A tryptophan, with its broad indole ring, stands out from a mostly helical patch on the target, acyl carrier protein phosphodiesterase. Nonpolar side chains, glutamines and arginines complete the site, which faces a 63-residue minibinder with two helices. All structures and outcomes here are a model's predictions, plausible but untested by experiment.

Target sequence: MNFLAHLHLAHLAESSLSGNLLADFVRGNPEESFPPDVVAGIHMHRRIDVLTDNLPEVREAREWFRSETRRVAPITLDVMWDHFLSRHWSQLSPDFPLQEFVCYAREQVMTILPDSPPRFINLNNYLWSEQWLVRYRDMDFIQNVLNGMASRRPRLDALRDSWYDLDAHYDALETRFWQFYPRMMAQASRKAL

Starting binder: MKKFTKKEKKQIRKDVKDGYEDLKFMYRFIKKAKKKLSKSQYQALYQGAKNFKSQIKELEALL

A model of the two together, with the target as the first chain:
Amino acid sequence: MNFLAHLHLAHLAESSLSGNLLADFVRGNPEESFPPDVVAGIHMHRRIDVLTDNLPEVREAREWFRSETRRVAPITLDVMWDHFLSRHWSQLSPDFPLQEFVCYAREQVMTILPDSPPRFINLNNYLWSEQWLVRYRDMDFIQNVLNGMASRRPRLDALRDSWYDLDAHYDALETRFWQFYPRMMAQASRKAL
Amino acid sequence: MKKFTKKEKKQIRKDVKDGYEDLKFMYRFIKKAKKKLSKSQYQALYQGAKNFKSQIKELEALL
């Protein structure tokens, strides 16, 4: 899962949006650096990633990638699930419009920035102002995201080409998203994640 | 077939109960969202619920 899904599931669970967004930027023991509610959100994010990696639908989707891109497929798919969530937001969250949710999430996250790692502060400089979570609905923007990730790390260069695996399997990927994501919403809503 | 301890069977019963609760949520979601779903989205969503129900039944059969 990527930024939008972690924020959405955190909201359903009444968990820390800040902790769930921050988790990939935290090294070491988070209890030494953050309040208990943020720490719980960091742990929720990590459990969601483990759960997602073990879903039959996600494991099946990885097998559709060409051999050249399969090593990076977990990263590419995490971005793609956020594409479907953004695109289908009005169906998945009918009572909370996407623009309003993004504004709400920004307000929550801004409260913890002074004590945040530099890379997380840098993310917050563009994630909100450049409307990333809304723009995720556009496959051309997904291509820009993957190209940007590839440019930062030579070992991730295959991410550029992995966009074509998404395009080739678009309908099948969408079907798998609809099969698994509402169950994750159920688990989040009863605070089981 | 593996025999389960009393503690393990208690956890399986909890997981089954939680699974049926999640399934009820999924069916309520399908009903609420039906008017906004395409035919293919509805079919995928319903198939996801059926797949999960089968997983719950397999887990329950271990008891």

That tryptophan is the target's W178. Each variant below changes the binder, starting from the best design so far, and is judged against that design.

## Variant 1

Problem: K36, in the first helix, makes a backbone hydrogen bond to target Q91. What follows from K to N at position 36?

Solution: The predicted effect is negligible, and lysine stays. Asparagine makes the same bond, which evidently does not require lysine's side chain.

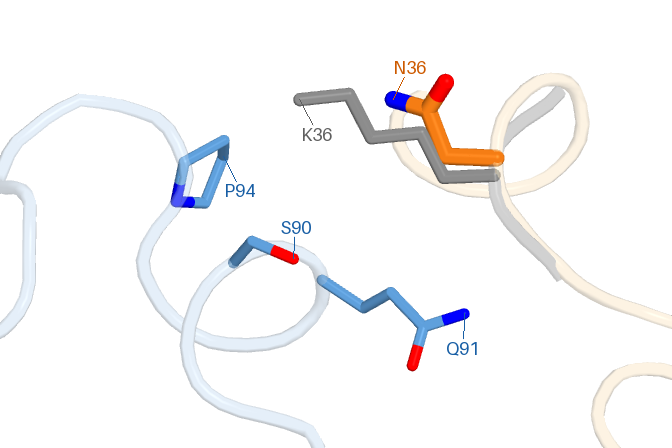
K to N at position 36, with the old side chain gray, the new one orange, and target S90, Q91 and P94 blue. In every panel, a dashed line is a polar contact in that particular model; only those that persist from model to model count as bonds in the text.

## Variant 2

Problem: L45, in the second helix, rests against target W178 and P182. How does L to Y at position 45 fare?

Solution: The change is expected to hurt and is dropped. Tyrosine keeps both partners, but binder F29 loses target P182, among other shifts. The larger ring may crowd its neighbors.

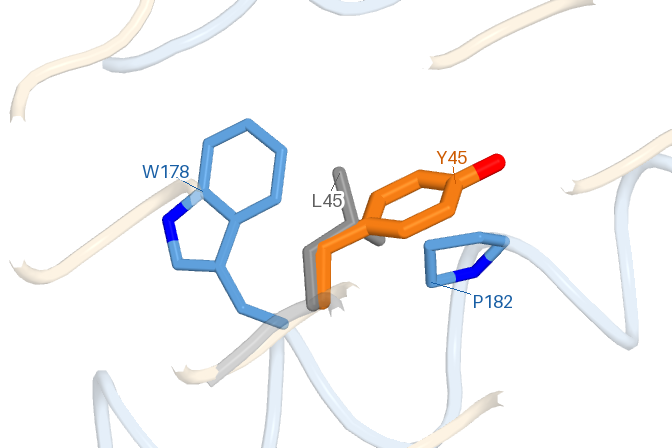
L to Y at position 45, beside target W178 and P182.

## Variant 3

Problem: In the first helix, F25 touches target M185 and A186, and M26 touches target R183. What happens with F to V at position 25 and M to A at position 26?

Solution: By the model, this variant is far less likely to bind, so neither change stays. Valine trades target M185 for R190, while alanine only grazes A186. Lost nonpolar coverage is a likely cause, though the two changes cannot be separated.

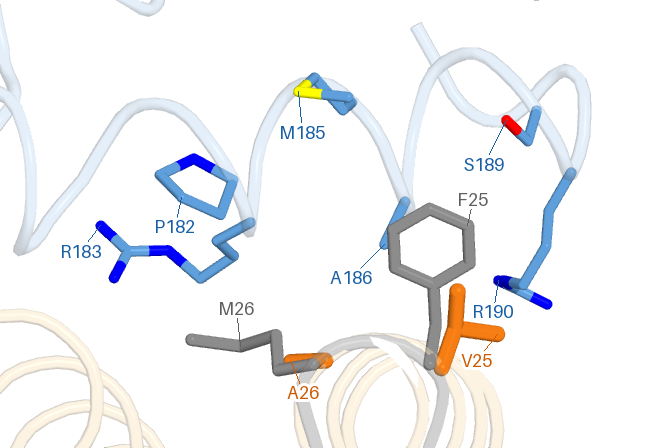
F to V at position 25 and M to A at position 26, near target R183, M185, A186 and R190.

## Variant 4

Problem: F29, also in the first helix, lies against target L92 and P182. What does F to M at position 29 do?

Solution: It is expected to hurt, and phenylalanine remains. Methionine keeps target P182 and reaches M185 but loses L92. A flexible chain may fill this space less well than a flat ring.

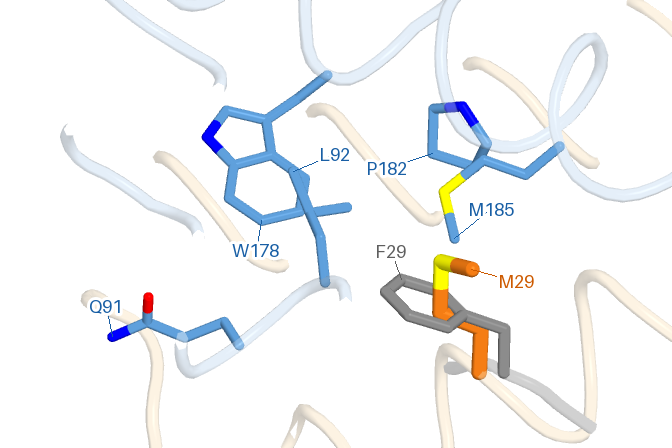
F to M at position 29, with target L92, P182 and M185.

## Variant 5

Problem: Binder F25 touches target M185 and A186. In the second helix, Q41 hydrogen-bonds to target Q91 and leans on W178. What about F to L at position 25 with Q to R at position 41?

Solution: The pair is expected to hurt greatly and is discarded. Leucine loses target M185. Arginine gives up the Q91 bond, touches target H88 and forms a salt bridge with E174, but sits near the positive R87. Either the missing ring or charge repulsion could contribute.

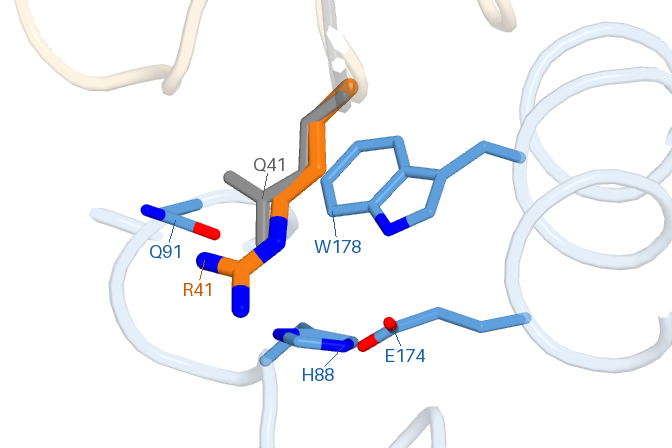
Q to R at position 41, among target H88, Q91, E174 and W178.

## Variant 6

Problem: A44, in the second helix, sits against target T175. How does A to L at position 44 turn out?

Solution: Binding becomes far less likely in the model, so alanine stays. Leucine adds contacts with target W178 and Q179, which do not explain the result. Perhaps only a small side chain lets the helix seat comfortably.

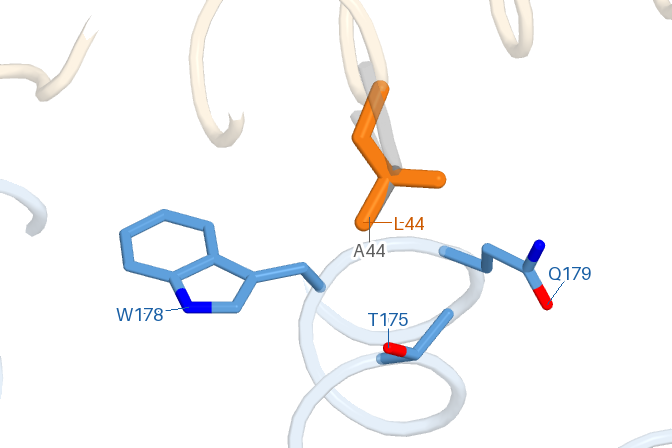
A to L at position 44, facing target T175, W178 and Q179.

## Variant 7

Problem: Binder K36 has its backbone bond to target Q91, and binder A44 touches target T175. What comes of K to M at position 36 with A to L at position 44?

Solution: This variant is much less likely to bind, by the model, and is set aside. Methionine keeps the bond and lies against target S90 and Q91, while leucine touches T175 and W178. The leucine is probably responsible, given its effect alone.

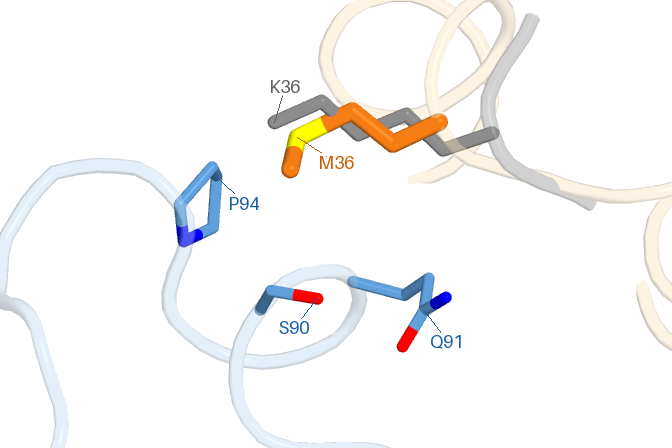
K to M at position 36, near target S90, Q91 and P94.

## Variant 8

Problem: The ring of binder F25 covers target M185 and A186. What is the effect of F to H at position 25?

Solution: The change is expected to hurt and is not kept. Histidine retains target A186 but loses M185, suggesting that a smaller, more polar ring suits this nonpolar surface less well.

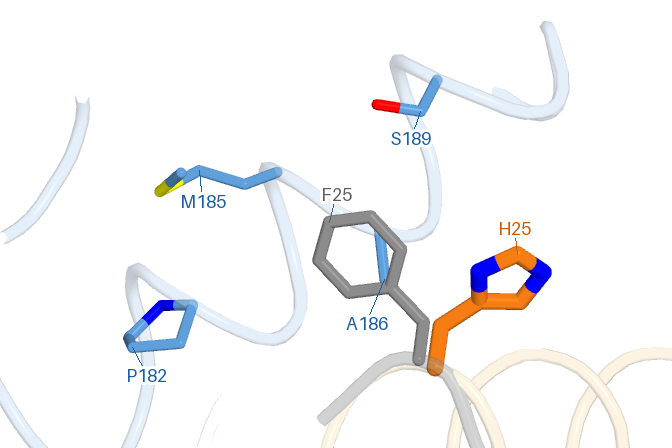
F to H at position 25, beside target M185 and A186.

## Variant 9

Problem: Binder F25 meets target M185 and A186, and binder K36 bonds to target Q91. How do F to W at position 25 and K to R at position 36 fare together?

Solution: By the model, the variant is more likely to bind, and it becomes the best design so far. Tryptophan keeps target M185 and A186. Arginine keeps the existing bond, adds one to the backbone of target Q91, and lies along Q91 and P94. The broader ring, the added bond or both may matter, since neither change is tested alone.

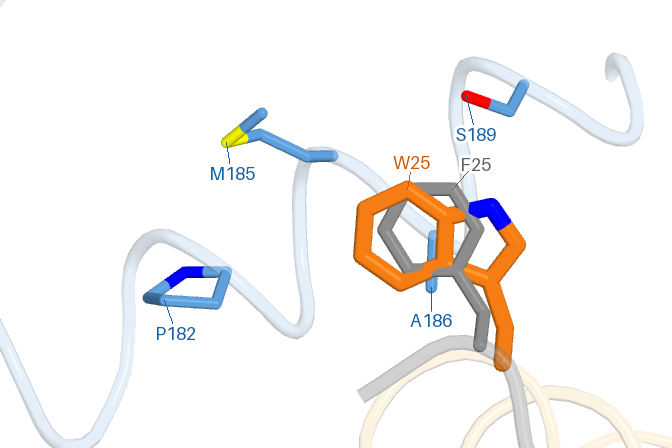
F to W at position 25, with target P182, M185, A186 and S189.

## Variant 10

Problem: D22, in the first helix, touches target A186 and forms a salt bridge with R190. Binder Q41 meets target Q91 and W178. What follows from D to Y at position 22 and Q to K at position 41?

Solution: Together they are expected to hurt, and both are dropped. Tyrosine touches target Q187, R190 and A192, and lysine touches H88 and W178. However, the Q91 bond from position 41 disappears, as do the R190 salt bridges from binder positions 18 and 22. The new contacts probably cannot replace these polar pairings.

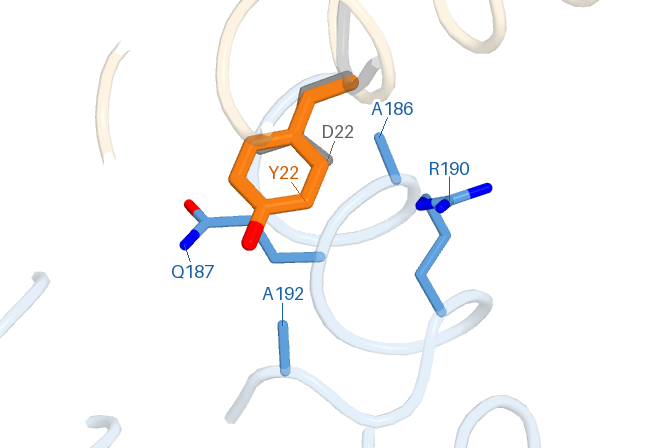
D to Y at position 22, near target A186, Q187, R190 and A192.

## Variant 11

Problem: L62, near the end of the second helix, has no lasting contact with the target. What does L to M at position 62 do?

Solution: Modelled binding is about as likely as before, so leucine stays. Methionine also has no steady partner, and a new hydrogen bond between binder Q41 and target H88 brings no evident benefit.

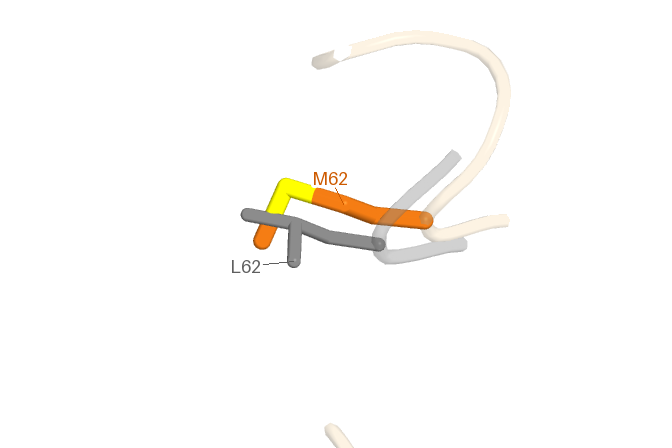
L to M at position 62, with no target residue near enough to draw.

## Variant 12

Problem: Binder F29 now rests against target L92. What happens with F to W at position 29?

Solution: The change is expected to help and joins W25 and R36 in the best design so far. Tryptophan spans target L92 and M185, whereas the earlier methionine reaches M185 but loses L92. Covering both may explain the gain. Elsewhere, binder D22 gains a hydrogen bond to target Q187, and binder Q55 loses its bond to target R183.

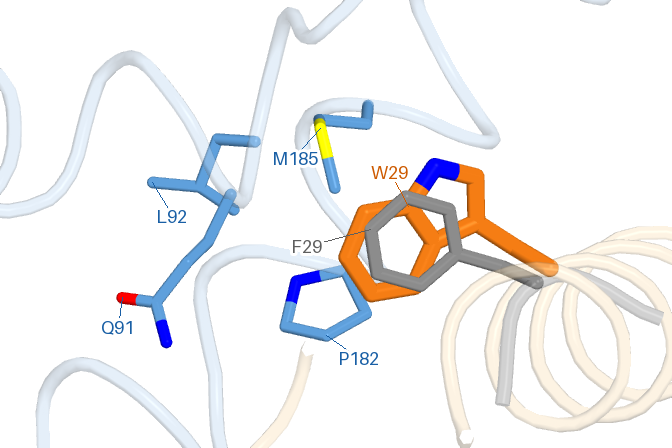
F to W at position 29, among target Q91, L92, P182 and M185.

## Variant 13

Problem: K53, in the second helix, has no consistent target partner. How does K to L at position 53 fare?

Solution: It is expected neither to help nor to hurt, and lysine remains. Leucine does not engage the target either, which probably explains the indifference.

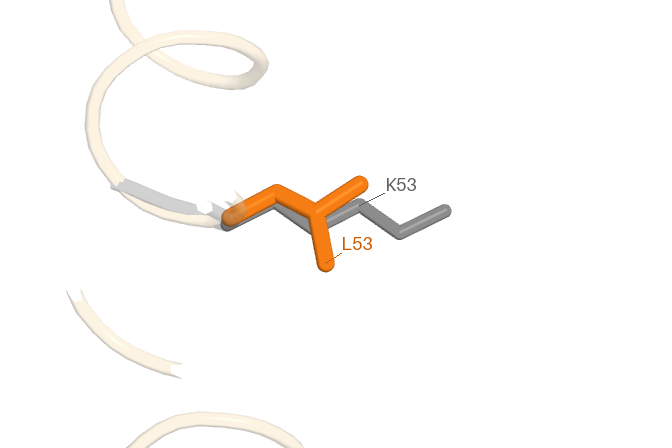
K to L at position 53, with no target residue close enough to show.

## Variant 14

Problem: Binder W25 now covers target M185, A186, S189 and R190, while binder W29 touches target L92 and M185. What about W to T at position 25 with W to I at position 29?

Solution: The model makes binding far less likely, so both tryptophans stay. Threonine retains only target A186, and isoleucine trades L92 for P182. These short, branched side chains probably cover too little surface, though each one's share is unknown.

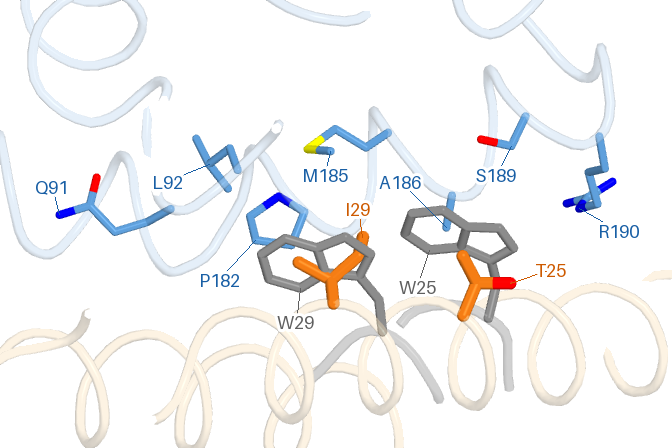
W to T at position 25 and W to I at position 29, near target L92, P182, M185 and A186.

## Variant 15

Problem: Binder W29 touches target L92 and M185, and G48, in the second helix, just brushes target Q179. What comes of W to F at position 29 with G to N at position 48?

Solution: The pair is expected to hurt severely and is discarded. The model cannot place this binder reliably, so no contacts can be read. Variant 9 differs only in having G48 and does form a modelled interface, which points to asparagine, perhaps for lack of room.

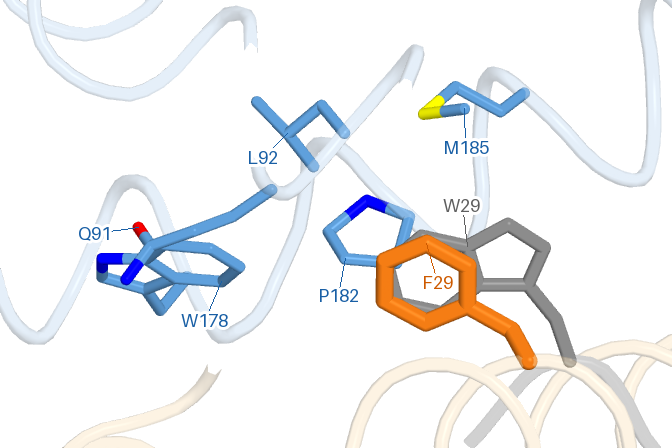
W to F at position 29, with target L92, P182 and M185.

## Variant 16

Problem: Q55, in the binder's second helix, touches target P56. What is the effect of Q to E at position 55?

Solution: The variant is about equally likely to bind, by the model, and glutamine stays. Glutamate keeps target P56 and forms a salt bridge with R183, but approaches the target's negative E57. Attraction and repulsion may cancel.

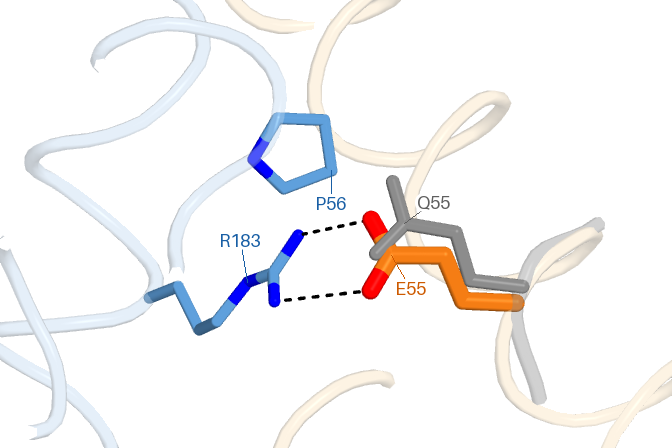
Q to E at position 55, beside target P56 and R183.

## What the target wants

The best design overall carries F to W at position 25, F to W at position 29 and K to R at position 36. By the model, it is more likely to bind than the starting design, and its interface is predicted with confidence.

Final binder: MKKFTKKEKKQIRKDVKDGYEDLKWMYRWIKKAKKRLSKSQYQALYQGAKNFKSQIKELEALL

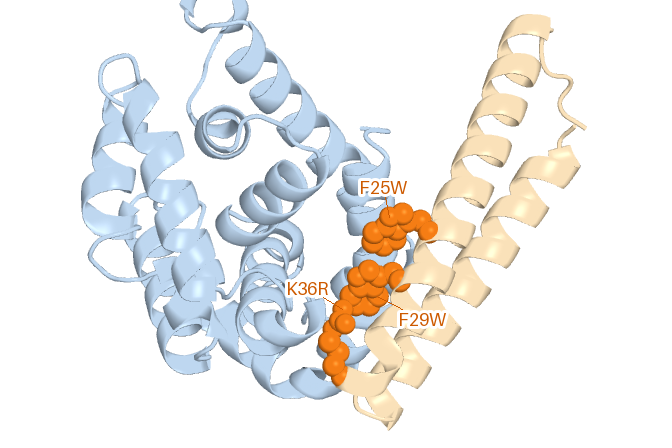
The final complex, with the target pale blue, the binder pale orange, and the changed side chains W25, W29 and R36 as orange spheres.

On the binder's first helix, the predictions favor large aromatic rings at positions 25 and 29, covering target L92, M185 and A186. Tryptophan is supported on its own at 29, and at 25 only together with arginine at 36, which bonds to target Q91. The predictions also favor keeping the surrounding polar pairings: aspartates at 18 and 22 for target R190, and glutamine at 41 for target Q91, though that evidence comes from combined changes.

On the second helix, near target W178, they favor modest size: alanine at 44, leucine at 45 and probably glycine at 48. They argue against added bulk there, even when it brings more contacts, and against smaller side chains at 25 and 29. New salt bridges beside a like charge show no predicted benefit, nor do the changes away from the interface at 53 and 62.